# An antibody Fv against a RelE/ParE family toxin

The binder covered a mostly helical face of a type II toxin-antitoxin system RelE/ParE family toxin from a Betaproteobacteria bacterium, along with the neighbouring N-terminal strand. All structures and binding outcomes described here were computed, and none was measured.

Target: MTRRVILRERAQNDLRSAFEWYESQRRGLGEAFLAAVGERLESIAAFPNANPVIWREMRRAIVSRFPYLVFYIPKAERIDVLAVLHHARNPADWPSR

Starting Fv: VH: QVQLVQSGAEVKKPGSSVKVSCKASGGTLNLPVLSWVRQAPGQGLEWMGWIIPRDDKTNYAQKFQGRVIITADESSNTAYMELNSLKSEDTAVYYCAKDRLPFFLDSPFLNSGILFIWGQGTMVTVSS VL: DIVLTQTPLSLPVSLGDQASISCRSSQSVPKSYGYYNLHWYLQKPGQSPKLLIYKADLRYSGVPDRFSGSGSGTDFTLKISRVEAEDLGVYFCSQATSSGLVTFGAGTKLELK

Predicted starting complex, target first:
């Protein structure tokens, strides 16, 4: 039984900002980015414990083909995605939940 | 890679009902929108409705409102389409299909309608 | 209540020809973030439909670059620059409204002369 994946408000905003930035670079890149995030979210839902824990119960997954990281917490009945950040971002900007 | 595997062909009498299953393997149903589409012999594609399996939220084409019931069972990773009061014109191949982009509640991407993975189809024949 | 009208319904070609298929919508196709929610599928004989072009002009993964999509508003076109045998089949356009209702065109059969 696969747990629900919930994008918290910050993660939704991160996706919008990244999408808009990639589209400003080349038409179609933002769409490709969202597709890659979608693939990762499906993998996270299927295998929530496959990615390393980085702080307390928060885990971090790499987005294929893009320099972005998905930060999430697997809970008993759902998976909360906290943020989606460029891997070059200062670690101090990572979520602390 | 996600695959959608549908139940086998069925022969039904007019006035009866059919329930077609669609099981996801290699992935999950709970993130994407899942649509049901049918194709009568020699005809085009006709969208019937979708479900957001995670929320059990449905939307049906007007033509099928009141006759179609789309459901999902999280424990078996399977969706179902039930069509009631069958008529001979309901003879068709019935497909389930998965949207490529994840639908998120309150997401600006909810209305994409990009059906990138299709089941193999289920032939339903309605004859007396 | 949107109707997609495809023309032609049948398109006979020789291998190597260019082909052009039209999809016209009865109302403006929804546009989100600079993309139209209009998509193209190919159904080869005996197979399920497969996605070719999404958001009017983006090629799906693995689709050869001889396929291209274009258009805006109500008028959309799928072009094949050099038809190959594997391209034969029925092409469908589709759109989704902002409320999530999906509509397909009637199909265009690409077949050998």
């Amino acid at each position: 039984m696969t747990r629900r994946v919930i994008l918290r408000e910050r993660a939704q905003n991160d996706l919008r900002s990244a999408f808009e930035w990639y589209e400003s670079q080349r038409r179609g890149l933002g769409e490709a980015f969202l597709a890659a995030v979608g693939e990762r979210l499906e993998s996270i839902a299927a295998f929530p414990n496959a990615n390393p824990v980085i702080w307390r119960e928060m885990r971090r997954a790499i987005v294929s083909r893009f320099p972005y990281l998905v930060f999430y917490i697997p809970k008993a009945e759902r998976i909360d995605v906290l943020a989606v950040l460029h891997h070059a971002r200062n670690p101090a900007d990572w979520p602390s939940r | 890679q996600v695959q959608l595997v549908q139940s086998g062909a069925e022969v039904k009498k007019p006035g009866s009902s059919v329930k077609v299953s669609c099981k996801a393997s290699g992935g999950t149903l709970n993130l994407p929108v899942l649509s049901w589409v049918r194709q009568a012999p020699g005809q085009g594609l006709e969208w019937m409705g979708w479900i957001i399996p995670r929320d059990d939220k449905t939307n049906y084409a007007q033509k099928f409102q009141g006759r179609v019931i789309i459901t999902a069972d999280e424990s078996s990773n399977t969706a179902y389409m039930e069509l009631n009061s069958l008529k001979s014109e309901d003879t068709a191949v019935y497909y389930c299909a998965k949207d490529r982009l994840p639908f998120f509640l309150d997401s600006p991407f909810l209305n994409s309608g990009i059906l990138f993975i299709w089941g193999q189809g289920t032939m339903v024949t309605v004859s007396s | 209540d949107i109707v997609l009208t495809q023309t032609p319904l049948s398109l006979p070609v020789s291998l190597g020809d260019q082909a052009s298929i039209s999809c016209r919508s009865s109302q403006s196709v929804p546009k989100s973030y600079g993309y139209y929610n209009l998509h193209w599928y190919l159904q080869k004989p005996g197979q399920s439909p497969k996605l070719l072009i999404y958001k009017a002009d983006l090629r799906y993964s693995g689709v050869p670059d001889r396929f291209s999509g274009s258009g805006s508003g109500t008028d959309f076109t799928l072009k094949i620059s050099r038809v190959e045998a594997e391209d034969l089949g029925v092409y469908f356009c589709s759109q989704a409204t902002s409320s999530g209702l999906v509509t397909f065109g009637a199909g265009t059969k690409l077949e050998l002369k």

Numbering is sequential along each chain. Binder residues are marked VH or VL, and unmarked residues belong to the target. Each mutant was compared with its parent, the best design up to that point.

## CDR-H3 and the light-chain loops

The first mutant combined VH L101I, VH F104V and VL Y35F. VH L101 had no stable contact and VH F104 lay against L7, while VL Y35 packed against E23, R27 and E31 and hydrogen-bonded to E23 and the G28 backbone. The mutant's predicted affinity decreased. It could not be placed reliably, so the lost tyrosine hydroxyl was only one possible cause.

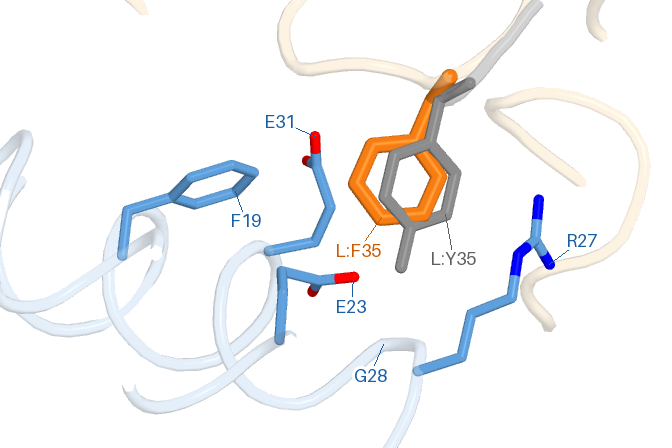
VL Y35F is overlaid on the parent's pose near E23, R27, G28 and E31, with the old side chain gray, the new one orange and target residues blue. Throughout, dashed lines are the polar contacts of just the one model drawn; the discussion ignores those that don't recur across predictions.

VL D57Y replaced an aspartate that formed a salt bridge with R27. With this substitution, the target was predicted to be held more weakly. No dependable pose emerged, but a neutral tyrosine could not have preserved the charge pair.

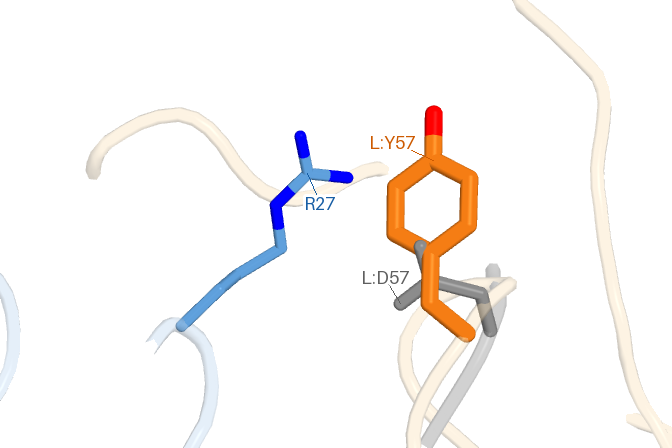
VL D57Y is shown with R27.

VH P32W, VH P102Y and VL Y33R were introduced together. VH P32 grazed E42, VH P102 had no steady partner, and VL Y33 rested on F19. Predicted binding improved, and this mutant became the parent. VH W32 and VH Y102 only brushed E42 and E31, respectively, VL R33 still rested on F19, and VH E74 gained a hydrogen bond to the T2 backbone. No single substitution could be credited.

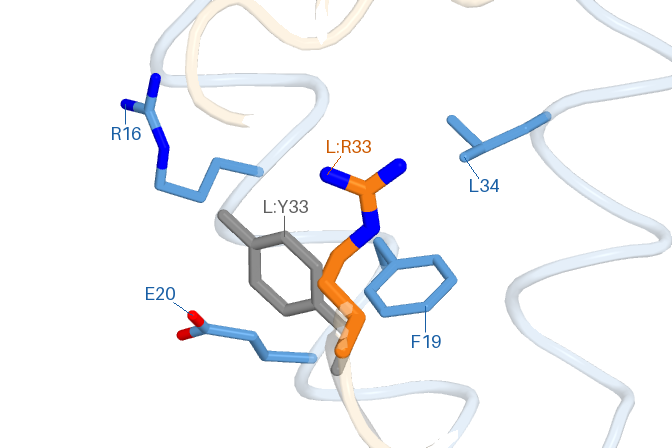
VL Y33R is shown with R16, F19, E20 and L34.

The next mutant carried VH F103E, VH F104I and VL L58R. In the parent, VH F103 packed against L41, VH F104 against L15 and L34, and VL L58 against E31. The Fv ended up binding far worse in the prediction, with no reliable pose. Removing aromatic rings from a leucine-rich patch and introducing charge there may have contributed.

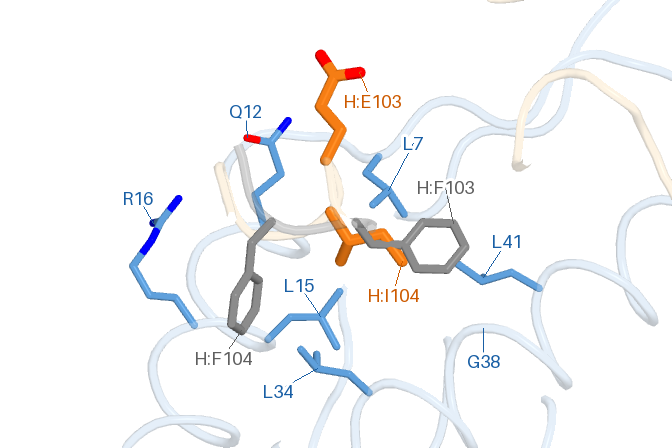
VH F104I and VH F103E are shown with L15, L34 and L41.

VL Y35E removed the tyrosine that engaged E23, R27, G28 and E31. The mutant's computed affinity fell. The glutamate formed a salt bridge with R27 but sat close to the like-charged E23, and the pose shifted. The new charge pair apparently did not compensate for that repulsion and the lost tyrosine contacts.

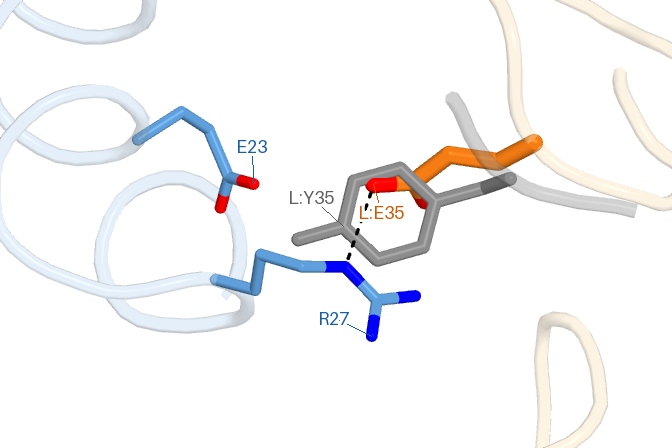
VL Y35E is shown with E23 and R27, the parent overlaid on the new pose.

VL R33G removed the side chain lying against F19. Without it, a weaker hold on the target was predicted. Glycine scarcely reached F19, and contacts lost elsewhere included the salt bridge from VH K98 to E42. Covering F19 probably required a sizeable side chain, such as arginine or the original tyrosine.

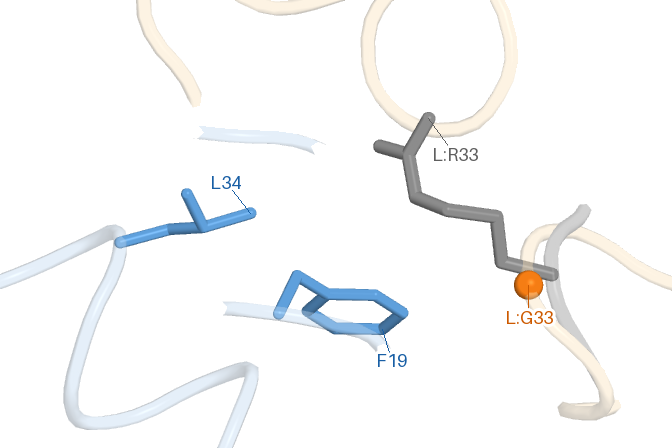
VL R33G is shown with F19 and L34.

## CDR-H1, CDR-H2 and neighbouring loops

VH R54I replaced an arginine that packed against R4, bringing like charges together. Modelled binding improved, and the substitution was carried forward. Isoleucine kept the packing without the positive charge. Relief of repulsion was the likely benefit, although the salt bridge from VH K98 to E42 was lost.

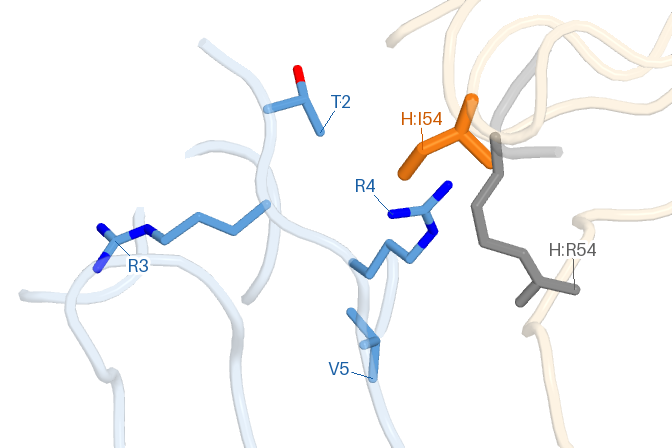
VH R54I is shown with T2, R3, R4 and V5.

VH T28Y, VH L101R and VL Y35K were then combined. The VH T28 backbone hydrogen-bonded to E42, VH L101 now lay against G38 and E42, and VL Y35 had its usual contacts. This Fv was predicted to bind far worse. Without a credible pose, the cause could not be assigned, though the tyrosine's packing was again a candidate.

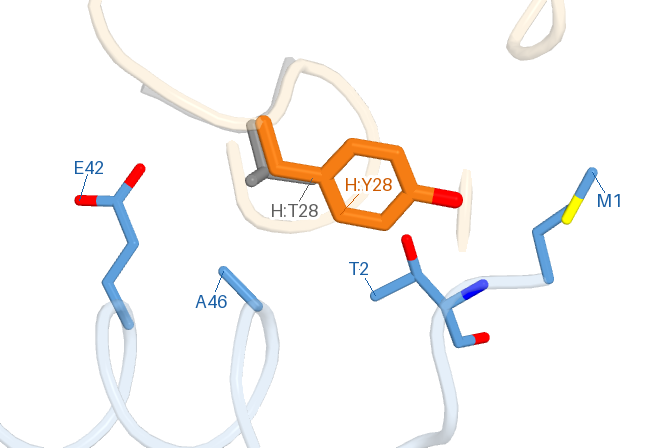
VH T28Y is overlaid on the parent's pose near M1, T2, E42 and A46.

VH W32N replaced a tryptophan that by now hydrogen-bonded to E42. The mutant's predicted affinity decreased. Asparagine made only marginal contact with E42, the pose moved, and the salt bridge from VH D55 to R4 disappeared. The shorter side chain presumably lacked the indole's reach.

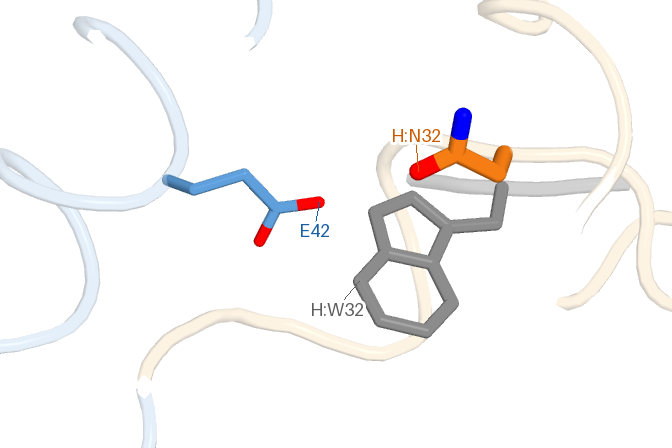
VH W32N is shown with E42, the parent overlaid on the new pose.

VH I54T altered the residue packed against R4. With threonine there, the target was expected to be held less tightly. It hardly touched R4, and VH D55 lost its salt bridge to that residue. Neutrality alone therefore seemed insufficient, and the position probably also needed nonpolar bulk.

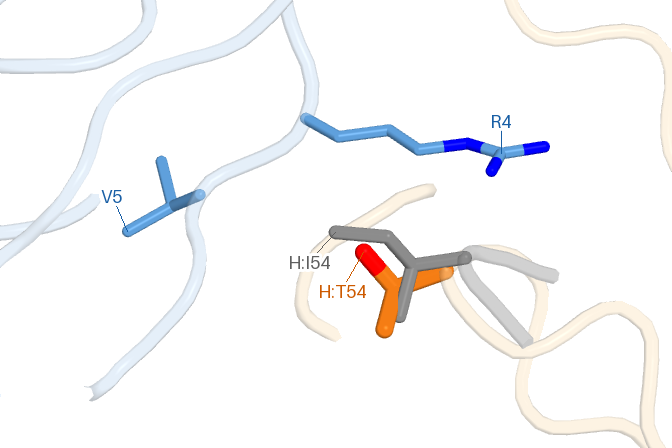
VH I54T is shown with R4 and V5, the parent overlaid on the new pose.

VH N30T changed a residue in glancing contact with T2. Predicted binding was essentially unaffected, and the parent was retained. Threonine made similarly light contact, suggesting that either small polar residue suited this position.

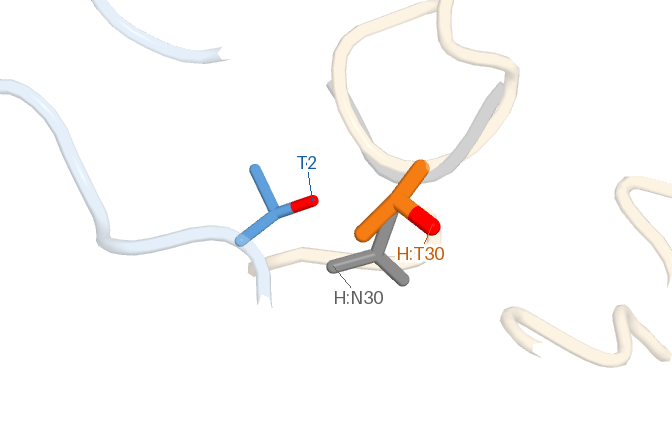
VH N30T is shown with T2.

## The target's strand and helical face

VH I54R, VH F103Y and VH F109Y replaced residues packed against R4, L41 and L34, respectively. The Fv ended up with worse computed binding. VH R54 hydrogen-bonded to R4 through its backbone but restored the charge conflict. VH Y103 had no stable contact, and VH Y109 merely skimmed R16 and F19. Renewed repulsion plausibly contributed, but the effects were not separated.

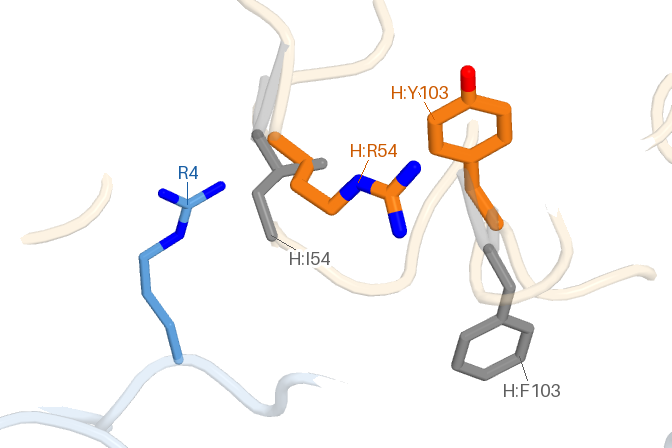
VH I54R and VH F103Y are shown with R4, the parent overlaid on the new pose.

VL Y35E was revisited in the parent carrying VH I54, where the tyrosine still engaged E23, R27, G28 and E31. The mutant's predicted affinity dropped sharply. Glutamate again paired with R27 beside E23, the pose shifted, and VH D55 lost its salt bridge to R4. An acid thus appeared poorly suited to this mixed-charge site in both backgrounds.

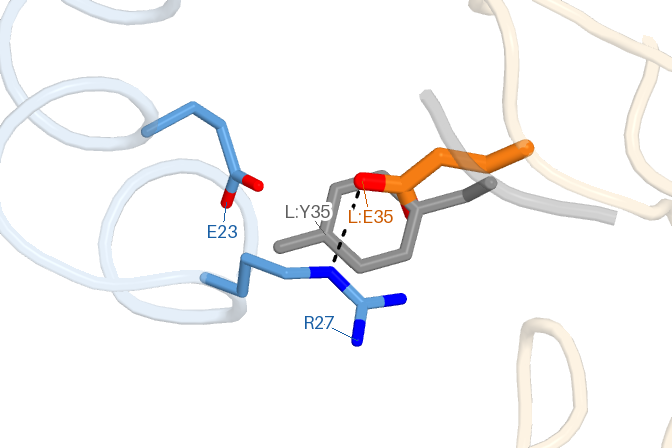
VL Y35E is shown with E23 and R27, the parent overlaid on the new pose.

VH F109Y alone added a hydroxyl to the ring lying against L34. The target was predicted to be held about equally tightly, and the substitution was not kept. Tyrosine preserved the L34 contact, suggesting that it had not by itself caused the earlier triple mutant's decline.

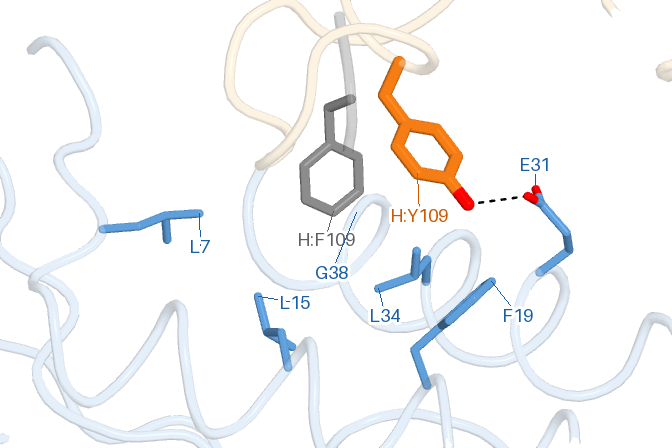
VH F109Y is shown with L15, F19, E31 and L34.

VH L101S shortened the side chain resting on G38 and E42. Computed binding improved, and the mutant became the parent. Serine stayed against E42 and added a hydrogen bond to it. A small hydroxyl donor probably suited the carboxylate better than a nonpolar leucine did.

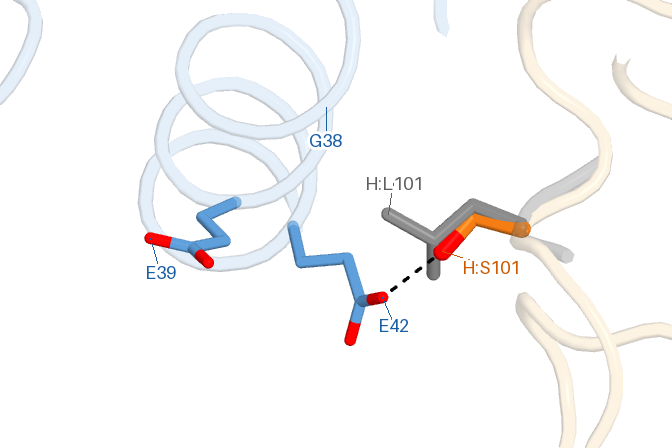
VH L101S is shown with G38, E39 and E42.

VH D55Y replaced the aspartate salt-bridged to R4. The Fv ended up binding far worse in the model. Tyrosine packed against R4, but this apparently could not substitute for an opposite charge.

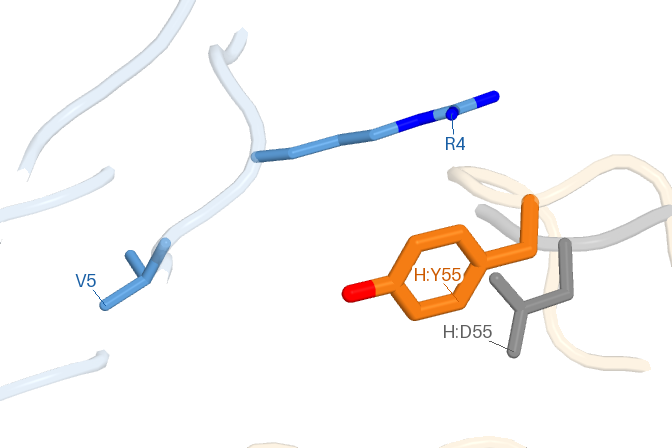
VH D55Y is shown with R4 and V5.

VH W32E, VL R33G and VL Y35V were combined. VH W32 hydrogen-bonded to E42, VL R33 lay on F19 near the like-charged R16, and VL Y35 retained its contacts from E23 to E31. The mutant's predicted affinity fell steeply, and no trustworthy pose was obtained. An acid near E42 and reduced light-chain packing were both plausible causes.

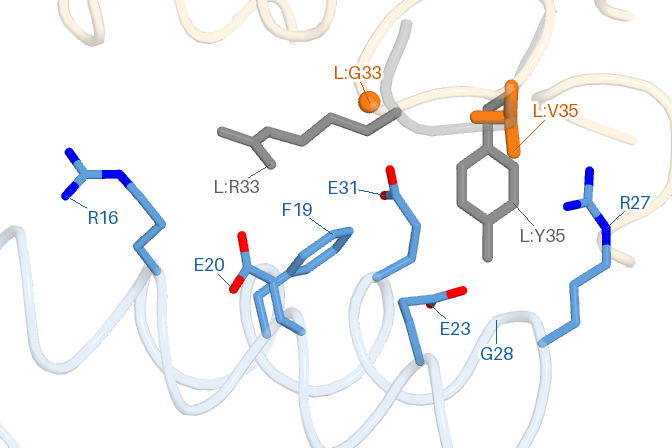
VL Y35V and VL R33G are overlaid on the parent's pose near F19, E23, R27 and E31.

## The interface as a whole

The best design carried VH P32W, VH R54I, VH L101S, VH P102Y and VL Y33R. It was predicted to bind far better than the starting Fv, with moderate confidence in the modelled interface.

Final Fv: VH: QVQLVQSGAEVKKPGSSVKVSCKASGGTLNLWVLSWVRQAPGQGLEWMGWIIPIDDKTNYAQKFQGRVIITADESSNTAYMELNSLKSEDTAVYYCAKDRSYFFLDSPFLNSGILFIWGQGTMVTVSS VL: DIVLTQTPLSLPVSLGDQASISCRSSQSVPKSRGYYNLHWYLQKPGQSPKLLIYKADLRYSGVPDRFSGSGSGTDFTLKISRVEAEDLGVYFCSQATSSGLVTFGAGTKLELK

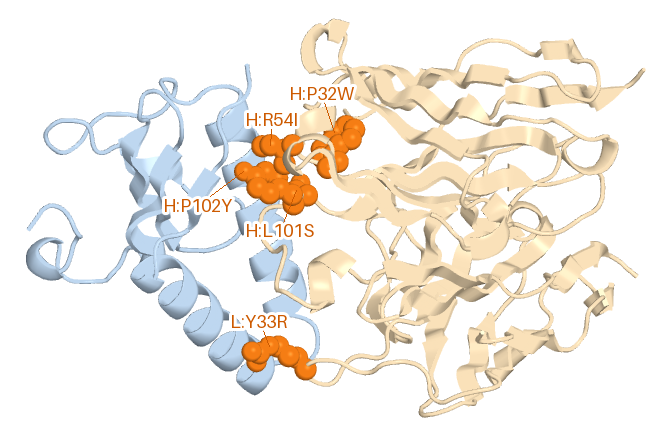
The final complex is shown with the target pale blue, the binder pale orange and side chains that differ from the start as orange spheres.

At R4, the predictions favored nonpolar bulk at VH 54 beside an acid at VH 55. At E42, they favored neutral hydrogen-bond donors, tryptophan at VH 32 and serine at VH 101. On the light chain, they favored a long side chain at VL 33 over F19, aspartate at VL 57 opposite R27, and tyrosine at VL 35 spanning E23, R27, G28 and E31. Phenylalanines at VH 103 and VH 104 covered L41 and L34 and seemed worth keeping, although they were changed only in combinations. VH 30 and VH 109 tolerated conservative changes.

The predictions argued against placing arginine beside R4 or glutamate beside E23, trading either aspartate for tyrosine, or shrinking the side chains at VH 32, VH 54 and VL 33.